Interviewer: The starting design is an antibody Fv against a dodecin domain-containing protein from Desulfocurvibacter africanus.

The target sequence is: MAVVKTIEIIAQSEKGFEDAVRTAVSEVAKSVRNIVSVWIKEFEAKVENNQVTVFRVTTKISFMVEK

The starting Fv, numbered sequentially along each chain, is: VH: QVQLQQSGPELEKPGASVKISCKASGYISIFDDINWVKQSHGKSLEWIGLINLKYDFTSYNQKFRGKATLTVDKSSSTAYMDLLSLTSEDSAVYFCARSNQLFGSMAYWGSGTPVTVSS VL: DIELTQSPAIMSASPGEKVTMTCSASSSVDDIHWYQQKSGTSPKRWIYDTSNLASGVPGRFSGSGSGNSYSLTISSVEAEDDATYYCQQYPRLRYTFGSGTKVEIK

Computed backbone of the complex, before any changes:
Amino acid sequence: MAVVKTIEIIAQSEKGFEDAVRTAVSEVAKSVRNIVSVWIKEFEAKVENNQVTVFRVTTKISFMVEK
Amino acid sequence: QVQLQQSGPELEKPGASVKISCKASGYISIFDDINWVKQSHGKSLEWIGLINLKYDFTSYNQKFRGKATLTVDKSSSTAYMDLLSLTSEDSAVYFCARSNQLFGSMAYWGSGTPVTVSS
Amino acid sequence: DIELTQSPAIMSASPGEKVTMTCSASSSVDDIHWYQQKSGTSPKRWIYDTSNLASGVPGRFSGSGSGNSYSLTISSVEAEDDATYYCQQYPRLRYTFGSGTKVEIK
């Protein structure tokens, strides 16, 4: 019987929101198997000197756990 | 080995500010956070907030916004908490605790920093 | 935010007794973590993800529960179990502790 579990993960990137999402998933994948989806809860960009410098995402990452 | 080393006891007057530290050892991933927890004498644990050791984003308990400010020196993996406008109600032991976003539990705890506000 | 209500606040037990304490959440959560704190010391992670014992925790401890209701059980208490036990949960990078259950061994 498979169970879907969800964790909240914050990640960031200087390259963009897409890269921040990919970073979150790739880092979680080092410890967690069977990732099935990522829901982006929040987007935030850090601004310095009127320029965007960092793209930050709060994600919910879902994965399946076998029993 | 010690995973989290906290600064020593503080004695202050009402109205002053204090800055206490928590140095993390070992490998630090993008998921590692330092949590700060208040415990007044004979009371329960109260979560103040967290700061991420790599990205320095923060999350605060609303009760402590304006009272506590969390910062990190990434090069030394040292987290700091500033407590502002001290009153006798701020007298407590302040723990730091290391959590990992993947697991959500606080696996490592510092020994605590007593802060005493006279009056 | 989710409130965690622990009961009882204080309990007494004699060595060998079975004790159970509860942690009730104001809304459904996935997992609860438990910490043991002895007087004058830092808390220690005791049970994580509801039922997993942390390293070095005696087998007489167990955790269970789901949804809104969780428990920590000591099958046969020993003098060294004299401590306060806190439950904790972790929604959305915001931590919440229960008020604690103080276990006094007679």
């Amino acid at each position: 019987m498979a169970v879907v579990k969800t964790i909240e993960i914050i990640a960031q990137s200087e390259k963009g929101f897409e890269d921040a999402v990919r970073t979150a998933v790739s880092e979680v994948a080092k410890s967690v198997r069977n990732i099935v989806s990522v829901w982006i809860k929040e987007f935030e960009a850090k601004v310095e000197n009127n320029q965007v410098t960092v793209f930050r995402v709060t994600t919910k990452i879902s994965f399946m756990v076998e029993k | 080995q010690v995973q989290l080393q906290q600064s020593g006891p503080e004695l202050e007057k009402p109205g002053a500010s204090v800055k206490i530290s928590c140095k993390a050892s070992g490998y630090i991933s993008i998921f590692d956070d330092i949590n700060w927890v208040k415990q007044s004498h004979g009371k329960s644990l109260e979560w103040i907030g967290l700061i991420n050791l790599k990205y320095d984003f923060t999350s605060y308990n609303q009760k402590f916004r304006g009272k506590a400010t969390l910062t990190v020196d990434k090069s030394s993996s040292t987290a700091y908490m500033d407590l502002l406008s001290l009153t006798s109600e701020d007298s407590a032991v302040y723990f730091c605790a290391r959590s990992n976003q993947l697991f959500g539990s606080m696996a490592y705890w510092g020994s605590g920093t007593p802060v005493t506000v006279s009056s | 935010d989710i409130e965690l209500t622990q009961s009882p606040a204080i309990m007494s037990a004699s060595p060998g007794e079975k004790v159970t304490m509860t942690c009730s959440a104001s809304s459904s959560v996935d997992d609860i973590h438990w910490y043991q704190q002895k007087s004058g010391t830092s808390p220690k992670r005791w049970i994580y993800d509801t039922s997993n014992l942390a390293s070095g925790v005696p087998g007489r401890f167990s955790g269970s529960g789901s949804g809104n209701s969780y428990s920590l059980t000591i099958s046969s208490v020993e003098a060294e179990d004299d401590a306060t036990y806190y439950c904790q949960q972790y929604p959305r990078l915001r931590y919440t502790f229960g008020s604690g259950t103080k276990v006094e061994i007679k």

How does it sit?

Designer: It lies across a target strand and the neighbouring helix. VH F31 and L102 cover the target's I9 and V28, while VH F57 and VL L93 meet its I10. Salt bridges join VH D56 to target K46 and VL D31 to target K5. All structures and binding effects here are computed estimates, not measurements.

Interviewer: VH F31 rests on the target's I9, E27 and V28. True or false: F31Q changes binding very little.

Designer: False; predicted binding deteriorates sharply, and no reliable pose emerges. Polar glutamine is probably a poor substitute for a ring covering the greasy patch between strand and helix.

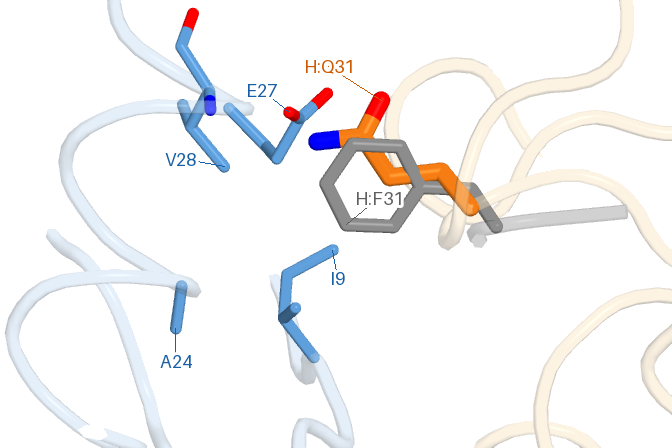
VH F31Q beside target I9, A24, E27 and V28, with the old side chain gray, the new one orange and target residues blue. These views use one predicted model apiece and draw its polar contacts as dashes; some don't hold up in repeat predictions, and the text doesn't count them.

Interviewer: VL L93, in CDR-L3, touches target I10. Would L93P be a gain or a loss?

Designer: Neither, by prediction. Proline makes no lasting target contact, so the leucine's packing seems dispensable.

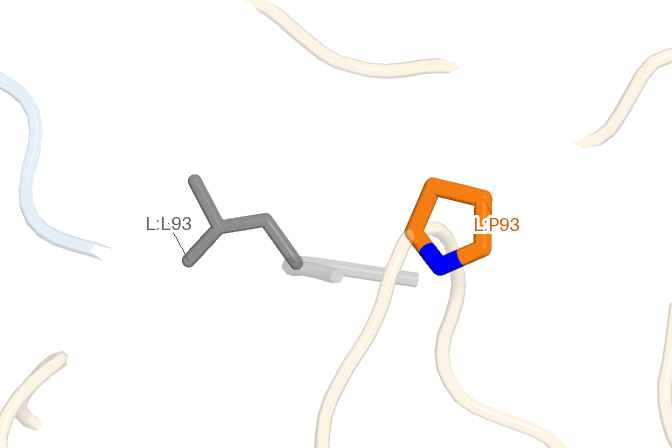
VL L93P, with the old binder laid onto the new pose and no target residue near enough to draw.

Interviewer: VH F57, in CDR-H2, lies against target I10 and R56. Can you help me understand how F57M affects recognition?

Designer: Recognition is predicted to suffer, and the pose becomes uncertain. Methionine is hydrophobic but flexible, and may miss the flat face a ring offers to isoleucine and arginine.

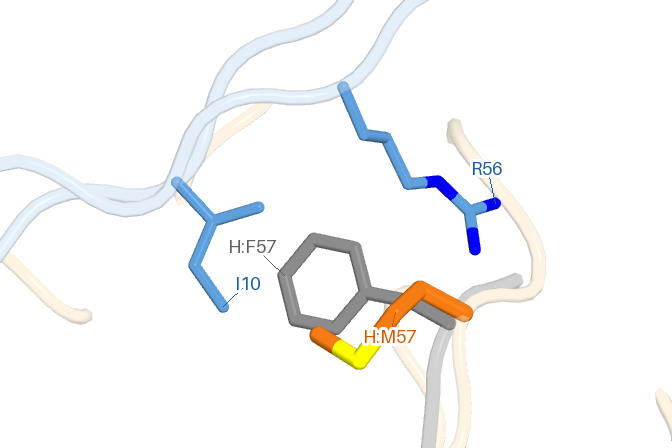
VH F57M with target I10 and R56.

Interviewer: VL P91 grazes target E8, and L93 still sits on I10. Estimate whether P91Y/L93A improves, impairs or maintains binding.

Designer: It likely maintains it, so the starting design remains the parent. Tyrosine only brushes E8, and alanine only brushes I10. Apparently the new ring finds little to hold, and the leucine is again little missed.

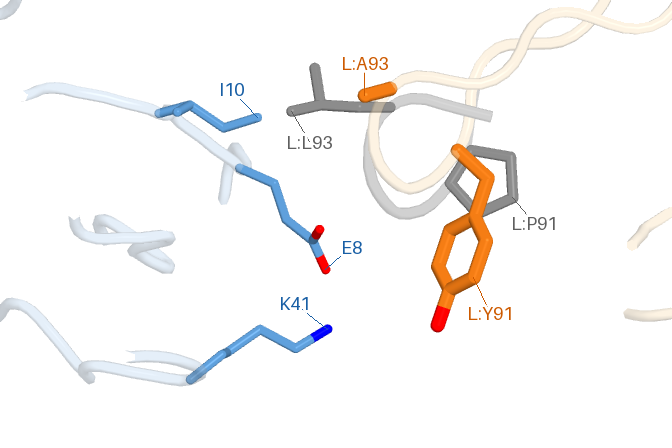
VL P91Y/L93A with target E8, I10 and K41.

Interviewer: VH Y55 contacts target Q12 and has a backbone hydrogen bond with R56, while VL D31 pairs with K5. True or false: VH Y55L/VL D31Q changes binding very little.

Designer: False; modelled binding deteriorates, with no dependable pose. The variant removes an aromatic ring and a salt bridge together, so either could be responsible.

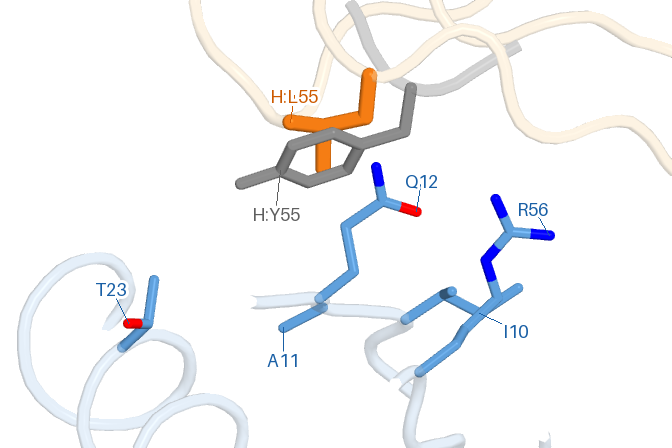
VH Y55L with target I10, A11, Q12, T23 and R56.

Interviewer: In CDR-H1, VH I30 leans on target E27, and D33 has no stable target contact. Is I30V/D33S a gain or a loss?

Designer: A predicted gain, and this variant becomes the parent. Valine keeps the E27 contact, serine makes no steady one, and VH Q101 now packs against target I9. The loops may settle differently, but neither edit can be credited alone.

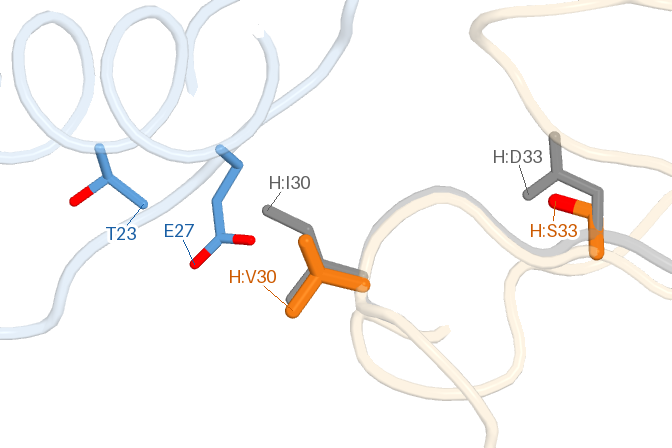
VH I30V/D33S with target T23 and E27.

Interviewer: In this parent, VH Y55 covers target A11 and Q12 and keeps its backbone bond with R56. What does Y55F do to recognition?

Designer: It looks essentially the same in the prediction, and the tyrosine stays. Phenylalanine preserves those contacts and adds a backbone hydrogen bond with Q12. The hydroxyl seems to contribute little.

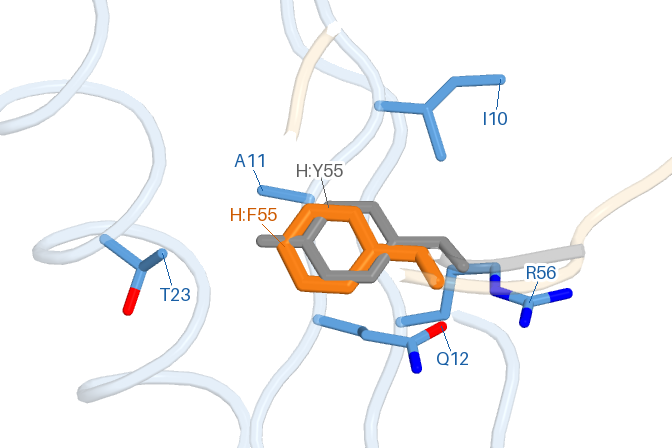
VH Y55F with target I10, A11, Q12, T23 and R56.

Interviewer: VH F31 sits on target I9, E27 and V28. VH Q101 touches I9 and hydrogen-bonds to the backbone of I10. What is your estimate for F31H/Q101R?

Designer: It likely impairs binding severely, and no convincing pose appears. Histidine is more polar than phenylalanine, and arginine may not fit where glutamine meets the strand. The result echoes F31Q, though either edit could contribute.

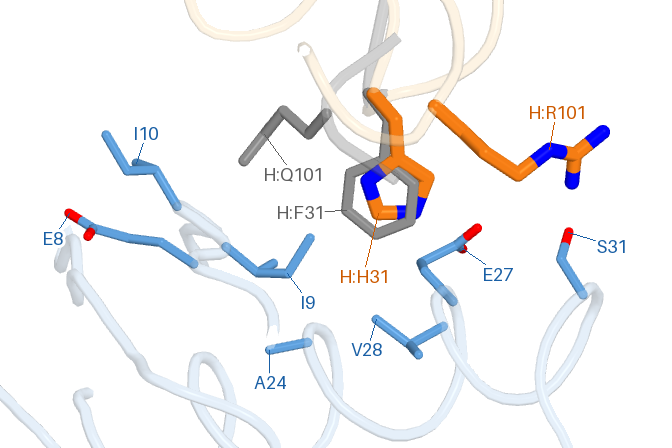
VH F31H/Q101R laid onto the parent's pose, with target E8, I9, I10, A24, E27, V28 and S31.

Interviewer: VH L102, in CDR-H3, contacts target V28, and VL Y90 has no steady target contact. True or false: VH L102Y/VL Y90V changes binding very little.

Designer: False; computed binding deteriorates. The new tyrosine meets target I7 and S31 instead of V28, and the valine makes no lasting contact. The ring may be too bulky for the leucine's spot, although Y90V could also matter.

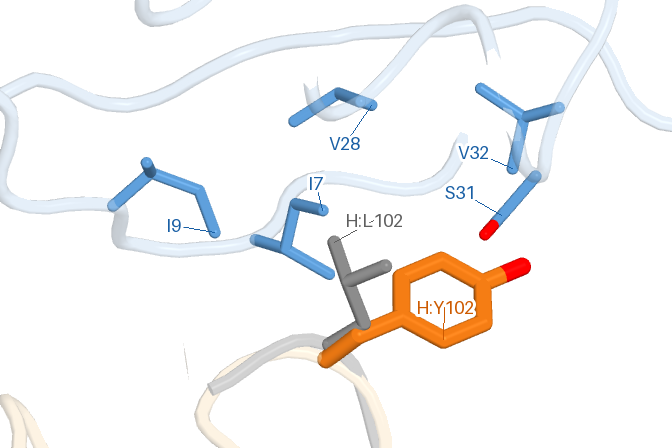
VH L102Y with target I7, I9, V28, S31 and V32.

Interviewer: Would VH L102W alone, replacing that same leucine on V28, be a gain or a loss?

Designer: A loss is predicted, and the pose is no longer trustworthy. This single edit supports the idea that there is little room for a large ring here.

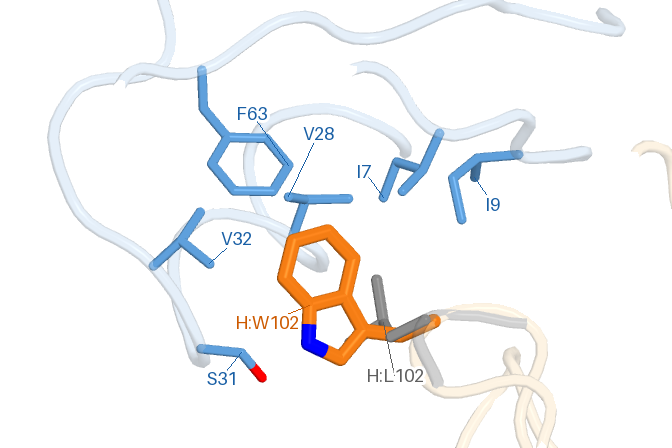
VH L102W with target I7, I9, V28, S31, V32 and F63.

Interviewer: Back to VH Y55, over target A11 and Q12. How should I understand the effect of Y55W on recognition?

Designer: Predicted recognition improves, making this the parent. Tryptophan keeps that packing and the backbone bond with R56, and also reaches T23 on the target's helix. Its broader ring probably spans strand and helix in a way tyrosine and phenylalanine cannot.

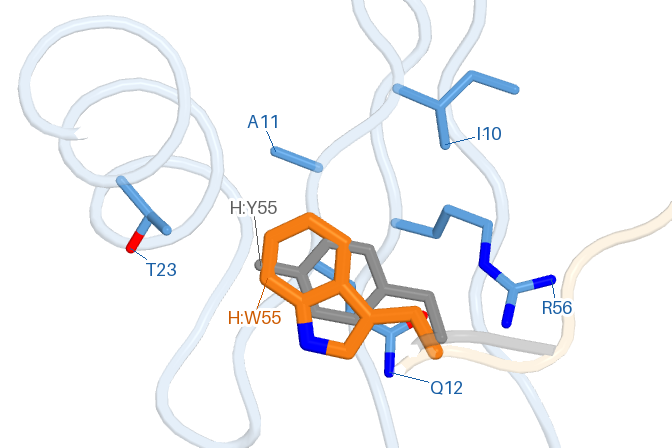
VH Y55W with target I10, A11, Q12, T23 and R56.

Interviewer: VL D31 now only skims target K5, and VL L93 rests on I10. Does D31S/L93F improve, impair or maintain binding?

Designer: It likely maintains it, and the parent is unchanged. Serine loses touch with K5, while phenylalanine spreads over E8, I9 and I10. The effects might cancel, or both might be small, which would fit the earlier tolerance at VL 93.

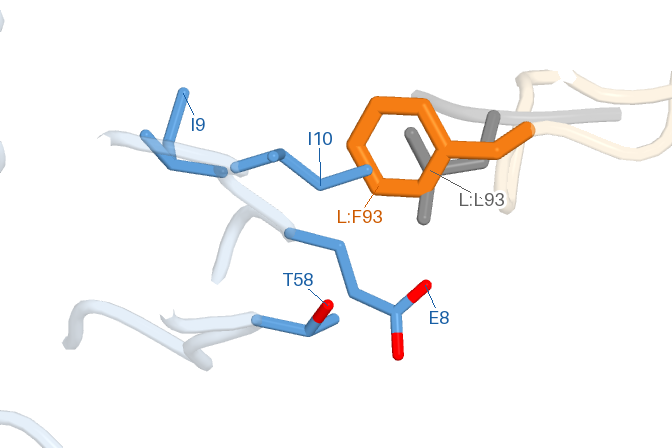
VL L93F with target E8, I9, I10 and T58.

Interviewer: VH L102 is still on target V28, and VL R92 lies against E8. True or false: VH L102V/VL R92S changes binding very little.

Designer: False; modelled binding improves, and both edits carry forward. Valine touches I7 as well as V28, while serine just grazes E8. VH F103 now meets target S31, and VL D30 contacts K5 and hydrogen-bonds to the T6 backbone, though VH Q101 loses packing on I10. Smaller side chains may let the Fv settle closer, but I can't divide the credit.

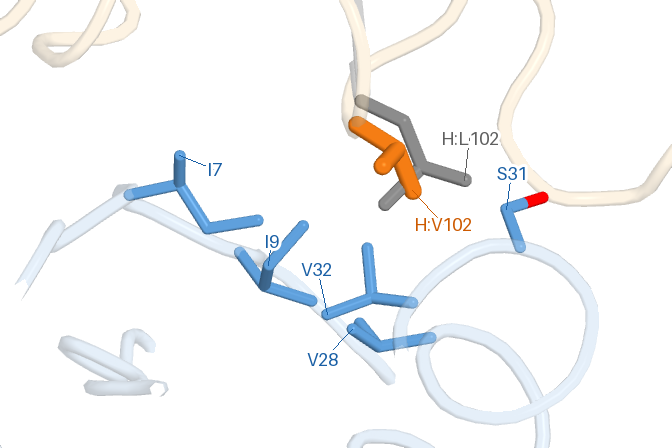
VH L102V with target I7, I9, V28, S31 and V32.

Interviewer: VL P91 now shares a backbone-to-backbone hydrogen bond with target E8. Would P91E be a gain or a loss?

Designer: A computed gain, so it joins the parent. Glutamate only lightly touches T6, E8 and K60, and that bond is no longer seen. These contacts don't explain the result; a more flexible loop or attraction to K60 is only a guess.

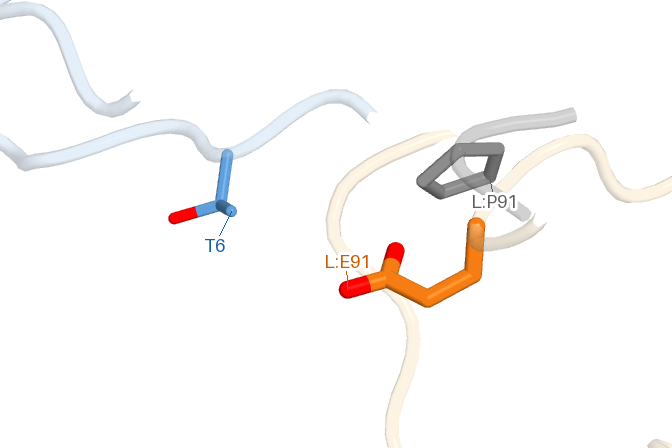
VL P91E with target T6.

Interviewer: VH F31 covers target I9, E27 and V28, and VH F57 covers I10 and R56. How does F31W/F57I affect recognition?

Designer: It is predicted to suffer badly. Both residues keep their partners, tryptophan adds a hydrogen bond to the E27 backbone, and VL Y90 picks up K5. However, VH V102 comes off V28, and VL L93 loses a backbone bond with E8. The larger ring might wedge the surfaces apart, or position 57 might miss its aromatic face.

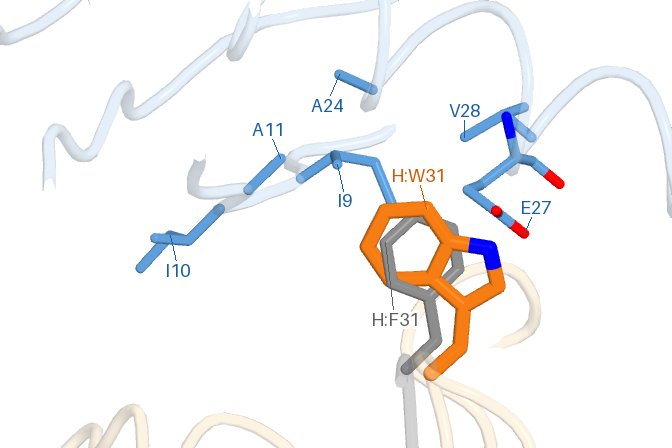
VH F31W with target I9, I10, A11, A24, E27 and V28.

Interviewer: Take VH F57 alone, against I10 and R56. Estimate the effect of F57W.

Designer: It likely maintains binding, and phenylalanine stays. Tryptophan touches the same two residues. Set beside methionine and isoleucine, this suggests that a ring matters, while extra size adds nothing.

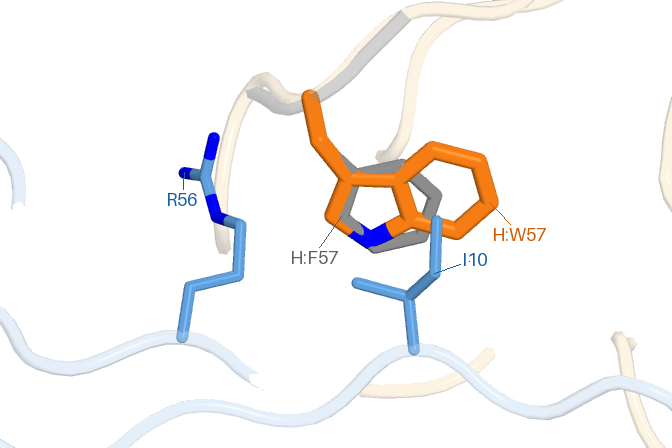
VH F57W with target I10 and R56.

Interviewer: VL S92 lightly brushes target E8 and K60. True or false: S92D changes binding very little.

Designer: True, as predicted, so serine stays. Aspartate forms a salt bridge with K60 but sits close to the negative E8, and attraction and repulsion plausibly offset each other.

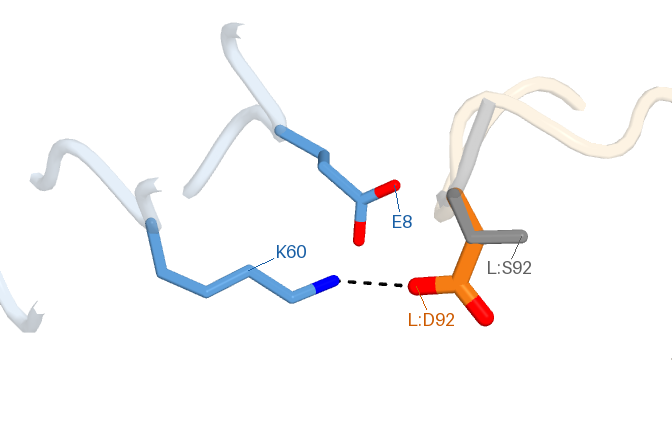
VL S92D with target E8 and K60.

Interviewer: Which design comes out best overall?

Designer: The one carrying VH I30V/D33S/Y55W/L102V and VL P91E/R92S. It has a confidently modelled interface and is predicted to bind far better than the start.

Its sequence is: VH: QVQLQQSGPELEKPGASVKISCKASGYISVFDSINWVKQSHGKSLEWIGLINLKWDFTSYNQKFRGKATLTVDKSSSTAYMDLLSLTSEDSAVYFCARSNQVFGSMAYWGSGTPVTVSS VL: DIELTQSPAIMSASPGEKVTMTCSASSSVDDIHWYQQKSGTSPKRWIYDTSNLASGVPGRFSGSGSGNSYSLTISSVEAEDDATYYCQQYESLRYTFGSGTKVEIK

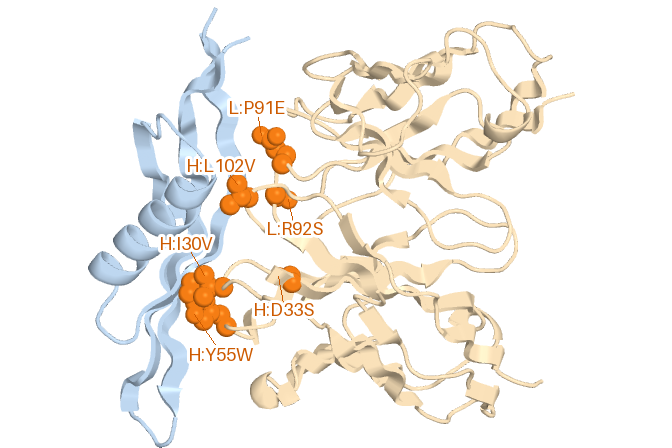
The final complex, with the target pale blue, the binder pale orange and side chains that differ from the start as orange spheres.

Interviewer: What does this target want from a binder?

Designer: The predictions favor well-fitted hydrophobic side chains on VH: phenylalanine at 31 over target I9, E27 and V28, tryptophan at 55 reaching T23, and an aromatic ring at 57 against I10 and R56. Compact valine at 102 appears to suit I7 and V28, though it arrives with a second edit.

Polar contacts surround that core in the final model. VH Q101 bonds to the target's I10 backbone, VH D56 pairs with K46 and R56, and VL D31, D49 and Y90 engage K5. None of these is tested alone. In CDR-L3, the predictions favor glutamate at VL 91, accept serine or aspartate at 92, and tolerate varied side chains at 93.

They argue against polar replacements at VH 31, losing the ring at VH 57 and bulky rings at VH 102. They also give no reason to expect a gain from a salt bridge that puts an acid beside the target's E8.